The target is bacterial holo-[acyl-carrier-protein] synthase.

Target sequence: MVRGSGIDIVEIKKLDRAVKRWGDVFLKRVYTAKELAYSRSKRHPLQHLAARFAAKEAIFKALGNSPKLNFRDIEIINDVNGRPFCRIKNRKTSIALSLSHTDHYAVASAIL

Starting nanobody, numbered sequentially rather than by an antibody scheme: EVQLVESGGGLVQAGGSLRLSCVASGIDAGLFLSAWYRQPPGNERDWVATIVPFQPSYADSVKGRFTVSRDNAKNTLYLQMNSLEPEDTATYYCWDRGNMIWGQGTLVTVSS

Folding the sequences together gives this model.
Amino acid sequence: MVRGSGIDIVEIKKLDRAVKRWGDVFLKRVYTAKELAYSRSKRHPLQHLAARFAAKEAIFKALGNSPKLNFRDIEIINDVNGRPFCRIKNRKTSIALSLSHTDHYAVASAIL
Amino acid sequence: EVQLVESGGGLVQAGGSLRLSCVASGIDAGLFLSAWYRQPPGNERDWVATIVPFQPSYADSVKGRFTVSRDNAKNTLYLQMNSLEPEDTATYYCWDRGNMIWGQGTLVTVSS
Repeated sequence: MVRGSGIDIVEIKKLDRAVKRWGDVFLKRVYTAKELAYSRSKRHPLQHLAARFAAKEAIFKALGNSPKLNFRDIEIINDVNGRPFCRIKNRKTSIALSLSHTDHYAVASAIL
Repeated sequence: EVQLVESGGGLVQAGGSLRLSCVASGIDAGLFLSAWYRQPPGNERDWVATIVPFQPSYADSVKGRFTVSRDNAKNTLYLQMNSLEPEDTATYYCWDRGNMIWGQGTLVTVSS
């Protein structure tokens, strides 16, 4: 039985503008150090940052937009096969996560 | 230290409109003003609308009637509420997910 679901789409160009405007203050408020290191190690870092942002938003929605979690309380991790999953501070909730992107958009879905 | 102050609440007849404001003050205050919540009398806080740096989203119960917007120059988040219903009666709070802080709230009462 599905107990919650969320979907989000991020326009990569708009994320790029936010990064250019606020720099590390924005990045460090939204992403964990591991997420930043992972994304920066990739050929197209901004696509990975956008996918993670969309994933966090989808997860917030799936959890009913609870005001008890900030962005860094949700960490997006890829396993050895490149499949995404999340860790949420102080929770053992299993969330099915799927990510995709084009050159222009990143999308994520989360099912609780 | 970031502070959030809501204003614009009041008594309005059903079918009417109100515009709420949330002003952020303090260092980096305009970076992450991101959401409106509301608390009906005797109930929990419910999510109303989110705006992150690039796009808004809305609870189903307010979609089409409420519009969230942001003035970065004034560090102000707005909630335009149209076609108000008695069920919209609540204390409205702005919330900044990045800093995990709330405003003190502004009361909206919709009479039939």

All structures and changes in binding described here are predictions, not measurements.

In round 1, one would expect the Gly98→Thr variant to bind more tightly than the starting nanobody. In CDR3, glycine only grazes target Arg29, whereas threonine rests against it and forms a hydrogen bond, which plausibly explains the gain. This variant becomes the running best.

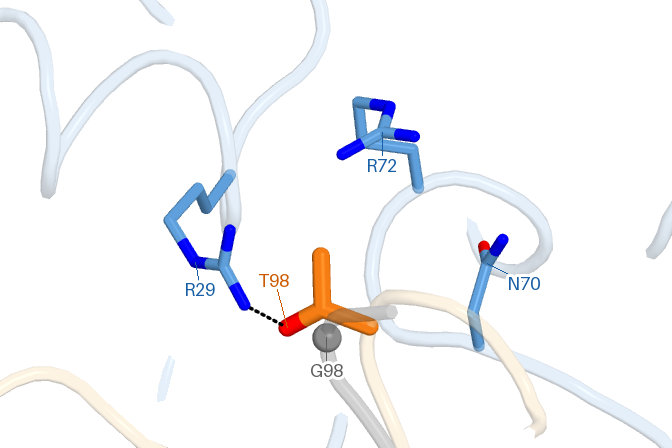
Gly98→Thr beside target Arg29, Asn70 and Arg72, with the old side chain gray, the new one orange and target residues blue. Dashes in these pictures mark polar contacts in a single prediction; the discussion ignores those that don't recur across predictions.

For round 2's Gly30→Asp and Leu31→Tyr variant, we expect weaker binding than the running best's. In CDR1, Asp30 settles against target Trp22, but Tyr31 keeps only Val25 of the target's Trp22, Val25 and Phe26 patch that leucine covers. Lost hydrophobic contact may be the cost, and neither substitution is kept.

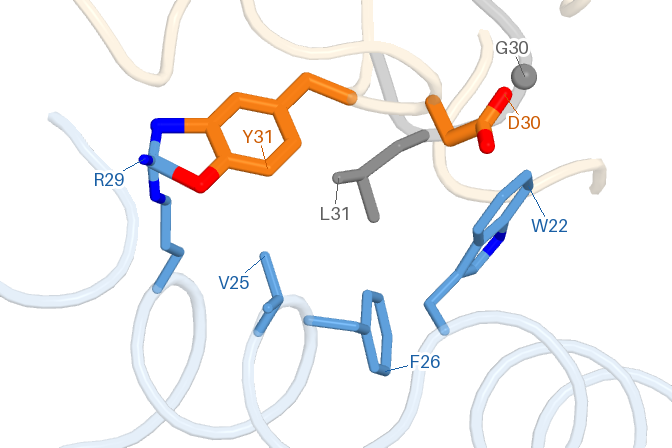
Gly30→Asp and Leu31→Tyr near target Trp22, Val25, Phe26 and Arg29.

Round 3's Phe54→Leu variant is predicted to be a worse binder than the running best. This CDR2 residue still touches target Lys14, Leu15 and Phe53 and adds Val10, but loses Phe26 and a backbone hydrogen bond to Lys14. The smaller side chain may fill the site less well in this design, so Phe54 stays.

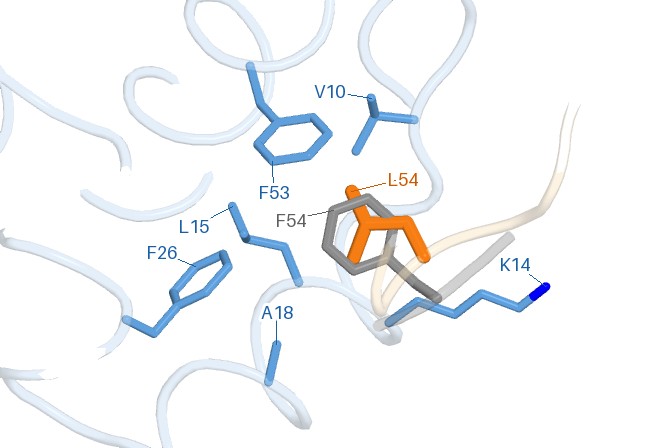
Phe54→Leu among target Val10, Lys14, Leu15, Phe26 and Phe53.

Per the model, Phe32→Leu with Gln55→Ser in round 4 probably enhances recognition of the target. Binder Phe32 has no stable contact in the running best, while Leu32 lies against target Trp22 and Phe26, and the nearby Asp28 and Ala29 gain backbone hydrogen bonds to target Arg29. Position 55 makes little contact before or after, suggesting that a better-seated CDR1 matters more. Both substitutions are carried forward.

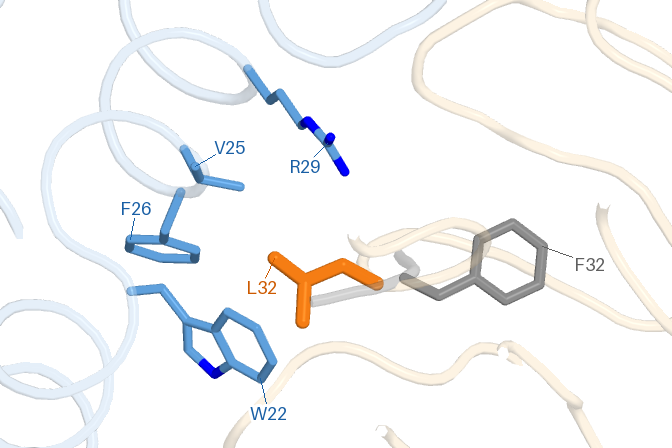
Phe32→Leu beside target Trp22, Val25, Phe26 and Arg29.

In round 5, Asn99→Arg pushes predicted binding downward. Asparagine has no lasting partner, whereas arginine brings a positive charge near target Arg29, and binder Ala29 loses its hold on target Trp22 and Arg29. Repulsion or the loosened CDR1 could be responsible, and Asn99 stays.

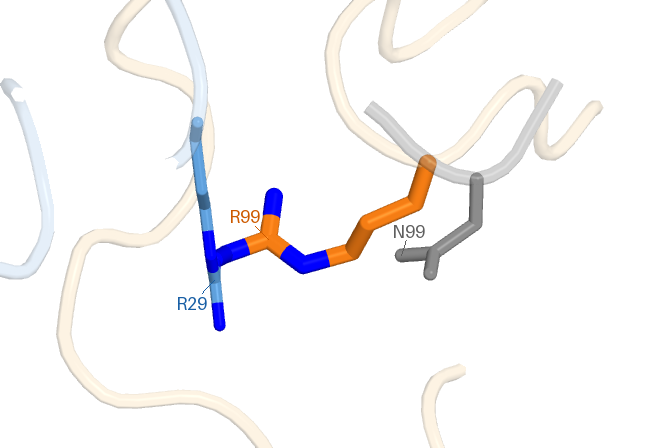
Asn99→Arg near target Arg29.

In round 6, one would expect the Thr98→Gln and Met100→His variant to bind far more weakly than the running best. Gln98 still meets target Arg29, but His100 keeps only target Lys68 and Leu69, losing methionine's contact with Asn70. Binder Trp95 also leaves target Phe60. These modest changes do not fully explain so large a drop, and the pair is discarded.

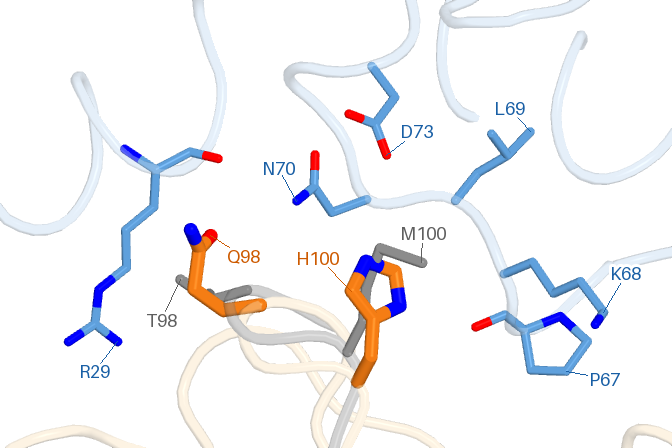
Thr98→Gln and Met100→His with target Arg29, Lys68, Leu69 and Asn70.

For round 7's Arg97→Leu and Met100→Lys variant, we expect weaker binding than the running best's. Leu97 gives up arginine's salt bridge to target Glu57 and its contact with Phe60. Lys100 forms a new salt bridge with target Asp73, apparently too little to compensate, so neither is retained.

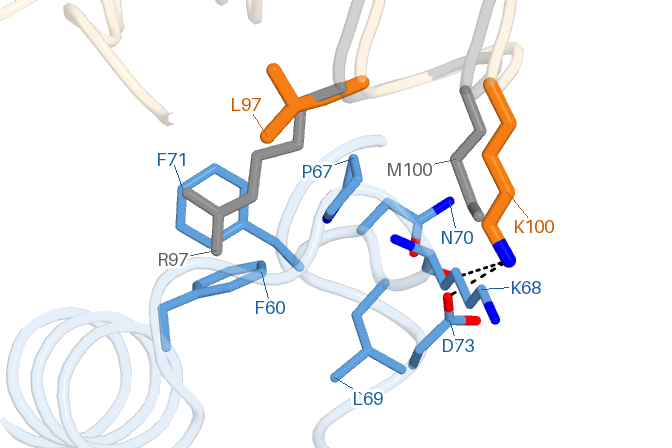
Arg97→Leu and Met100→Lys with target Phe60, Lys68, Asn70, Phe71 and Asp73.

Round 8's Leu33→Ala and Phe54→Tyr variant is predicted to be a far worse binder than the running best. Binder Leu33 spans target Phe26, Arg29, Val30 and Phe71, while alanine reaches only Phe71. Tyr54 keeps all of phenylalanine's partners except target Val10. The shortened residue 33 seems the likelier cause, though the two are not separated, and both are dropped.

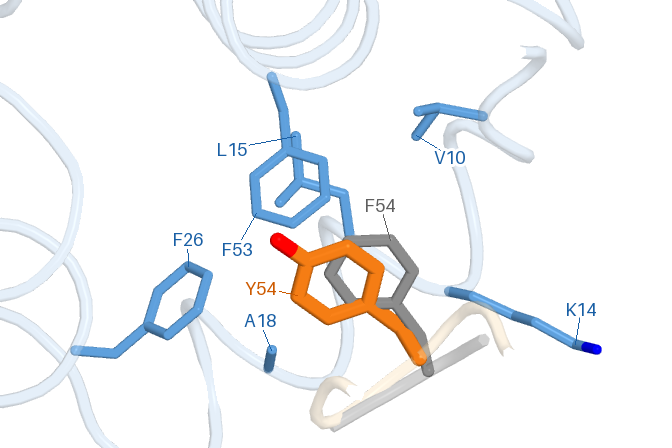
Phe54→Tyr among target Val10, Lys14, Leu15, Ala18, Phe26 and Phe53.

Per the model, Ile27→Glu with Thr98→Glu in round 9 probably impairs recognition. Glu98 keeps threonine's contact with target Arg29 and adds salt bridges to it and to target Arg72. However, Glu27 loses isoleucine's faint contact with Arg29, and binder Asp28 loses its backbone hydrogen bond there. Disturbing CDR1 may outweigh the new charge pairs, and the running best stands.

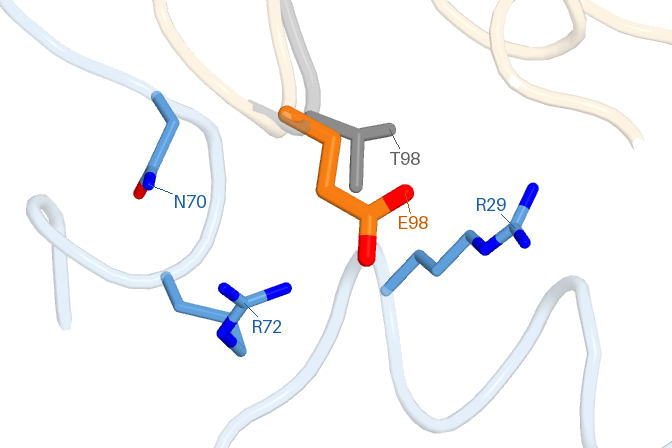
Thr98→Glu beside target Arg29, Asn70 and Arg72.

In round 10, Gly30→Asp alone moves predicted binding downward. Where glycine has no stable contact, aspartate forms a salt bridge with target Arg29, but binder Asp28 and Ala29 lose their backbone hydrogen bonds to that arginine. The new pairing appears to displace a better arrangement, so Gly30 stays.

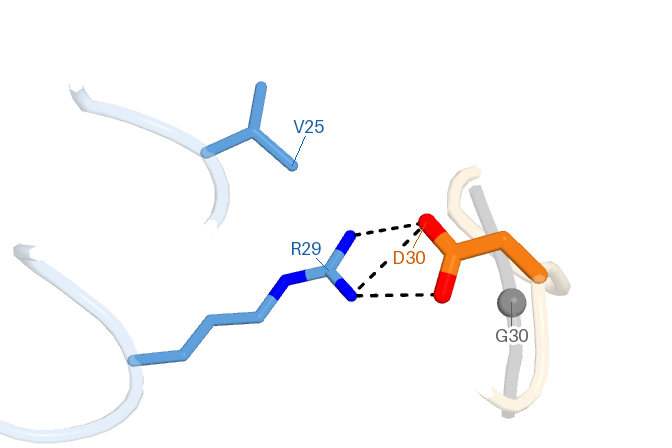
Gly30→Asp near target Val25 and Arg29.

In round 11, one would expect the Leu32→Phe reversion to bind far more weakly than the running best. Either side chain touches target Trp22 and Phe26, but with phenylalanine, binder Ala29 and Leu33 lose contacts with target Arg29. The bulkier ring may unseat its neighbours. Leu32 stays, and this isolated change supports its role in round 4.

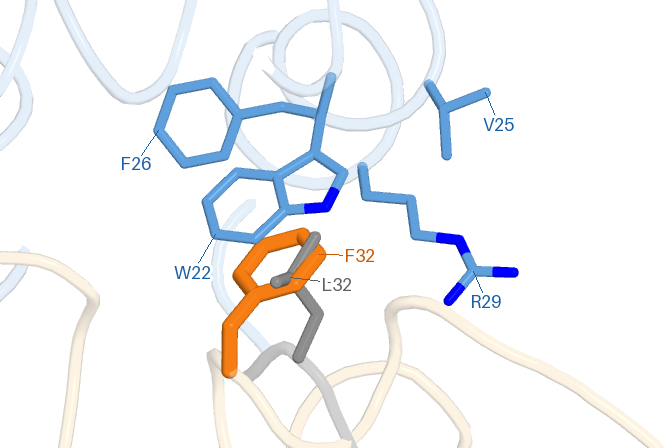
Leu32→Phe beside target Trp22, Val25, Phe26 and Arg29.

For round 12's Val52→Tyr and Arg97→Ser variant, we expect much weaker binding than the running best's. Tyr52 keeps valine's contacts with target Phe53 and Phe71 and hydrogen-bonds to Glu57. Ser97, however, loses the salt bridge to target Glu57 and the packing against Phe60 and Phe71. A neutral hydrogen bond probably cannot replace all that arginine supplies, and both are rejected.

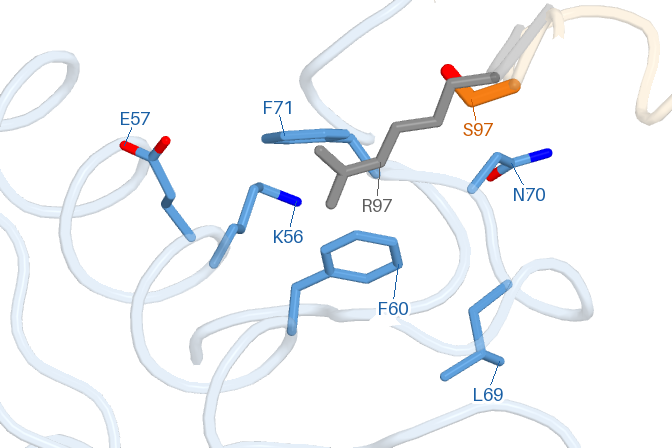
Arg97→Ser with target Glu57, Phe60, Asn70 and Phe71.

Round 13's Leu33→Asn variant is predicted to be a far worse binder than the running best. Asparagine retains target Phe71 but loses Phe26, Arg29 and Val30, and the surrounding CDR1 contacts rearrange. This largely hydrophobic site seems to need a sizeable nonpolar side chain, so Leu33 stays.

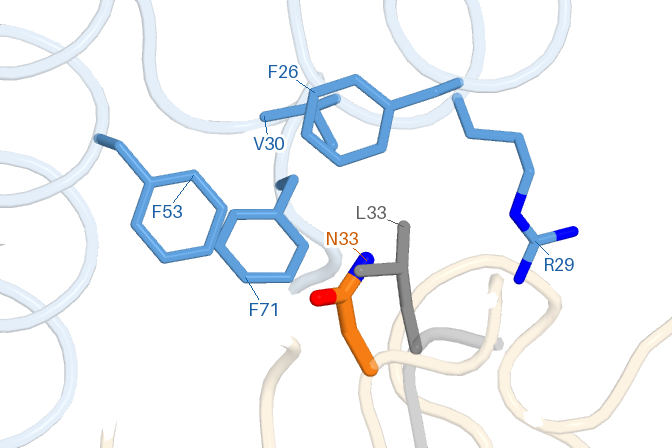
Leu33→Asn among target Phe26, Arg29, Val30 and Phe71.

Per the model, Leu32→Lys with Leu33→Ser in round 14 probably impairs recognition severely. The leucines together cover target Trp22, Phe26, Arg29, Val30 and Phe71, whereas neither replacement holds a contact, and the nanobody docks differently. The pair likely removes a hydrophobic anchor and is discarded.

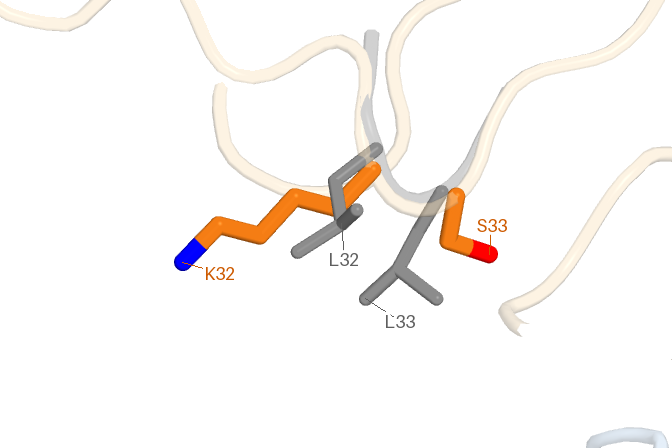
Leu32→Lys and Leu33→Ser, with the old binder laid onto the new pose and no target residue close enough to draw.

In round 15, Val52→Thr with Phe54→Leu pushes predicted binding upward. Thr52, similar in shape to valine, keeps target Phe53 and Phe71. Leu54 loses target Ala18 but retains Val10, Lys14, Leu15, Phe53 and, unlike in round 3, Phe26. The contacts do not explain the gain, which may depend on Thr52 or on the substitutions adopted in round 4. Both join the running best.

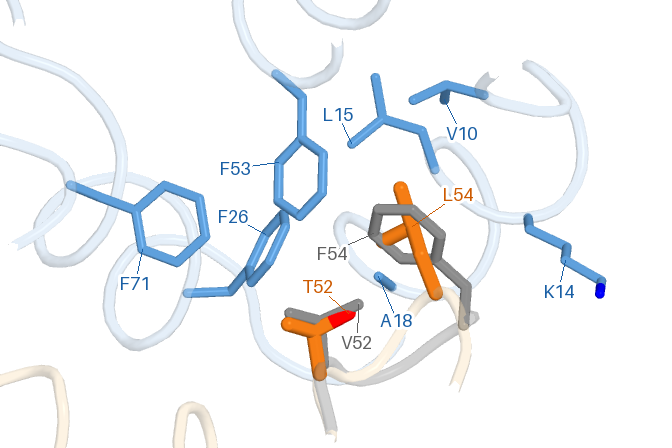
Val52→Thr and Phe54→Leu among target Val10, Leu15, Phe26, Phe53 and Phe71.

In round 16, one would expect the Ile27→Gly and Pro53→Phe variant to bind far more weakly than the running best. Proline rests on target Trp22 and Phe26, while phenylalanine leaves Trp22 and extends to Lys14, Leu15, Ala18 and Phe53 of the target. Gly27 loses a marginal contact, the nanobody shifts, and CDR1's backbone hydrogen bonds to target Arg29 disappear. Crowding or altered loop shape may be responsible, and neither is kept.

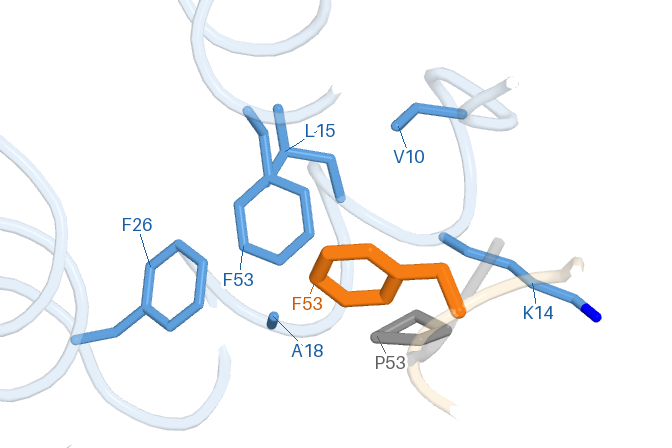
Binder Pro53→Phe near target Lys14, Leu15, Ala18, Phe26 and Phe53, with the old binder laid onto the new pose.

For round 17's Ser57→Asp variant, we expect binding about on par with the running best's. Serine has no lasting partner, whereas aspartate pairs with target Lys61 but also approaches the negative target Asp8. Attraction and repulsion may cancel, and Ser57 stays.

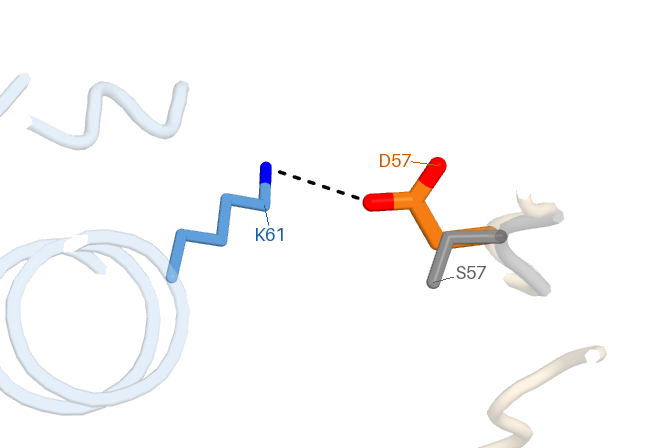
Ser57→Asp near target Lys61.

Round 18's Asn99→Arg variant is predicted to be about as good a binder as the running best. Arginine again replaces an uninvolved asparagine and approaches target Arg29, but binder Ala29 now keeps its contacts, which may explain the difference from round 5. The substitution is not adopted.

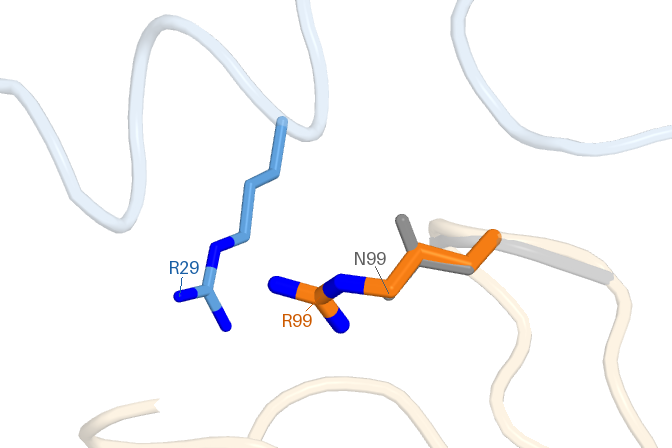
Asn99→Arg beside target Arg29.

Per the model, Leu33→Ala with Met100→Lys in round 19 probably impairs recognition greatly. Lys100 keeps methionine's partners and adds a salt bridge to target Asp73, but Ala33 loses target Arg29 and Val30, and other CDR1 contacts fall away. The added charge pair apparently cannot offset the lost packing, and both are dropped.

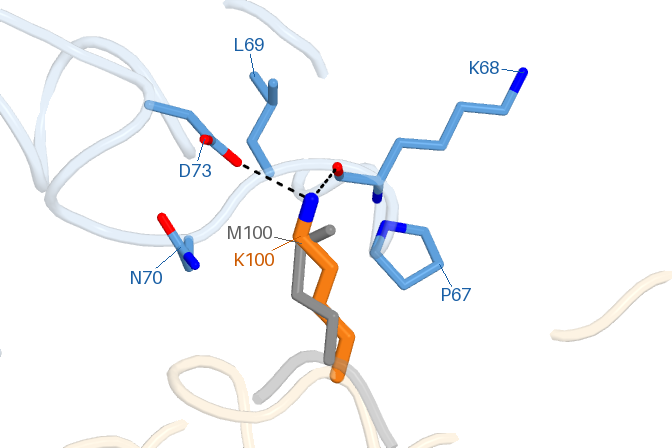
Met100→Lys with target Lys68, Leu69, Asn70 and Asp73.

The overall best is the round 15 design, which carries Phe32→Leu, Val52→Thr, Phe54→Leu, Gln55→Ser and Gly98→Thr. It is predicted to bind far better than the starting nanobody, with a confidently modelled interface.

Final sequence: EVQLVESGGGLVQAGGSLRLSCVASGIDAGLLLSAWYRQPPGNERDWVATITPLSPSYADSVKGRFTVSRDNAKNTLYLQMNSLEPEDTATYYCWDRTNMIWGQGTLVTVSS

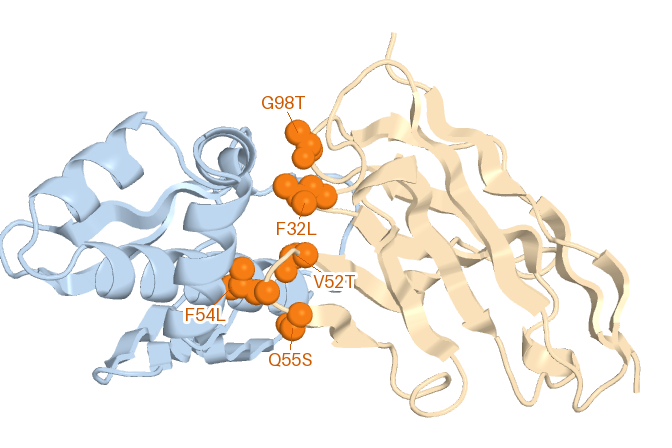
The final complex, with the target pale blue, the binder pale orange and side chains that differ from the start as orange spheres.

Against this target, the predictions favor medium-sized hydrophobic side chains in CDR1: Leu32 against target Trp22 and Phe26, and Leu33 against target Arg29, Val30 and Phe71, with binder Asp28 and Ala29 making backbone hydrogen bonds to target Arg29. In CDR2 they favor compact Thr52 and Pro53 beside Leu54, which covers target Val10, Leu15, Phe26 and Phe53, although leucine succeeds there only in combination. In CDR3 they favor Arg97 paired with target Glu57, a small polar Thr98 beside target Arg29, and Met100 along the target's Lys68 to Asn70 loop. Binder Tyr37, Trp47, Trp95 and Trp102 supply aromatic contacts around target Asn65 and Pro67, but are untested.

The predictions disfavor small or polar residues at binder position 33, phenylalanine at 32 and aspartate at 30, as well as the paired substitutions that remove Arg97, Met100 or Pro53. New salt bridges bring no predicted gain in any variant tried, and are best avoided where they cost existing packing or backbone hydrogen bonds.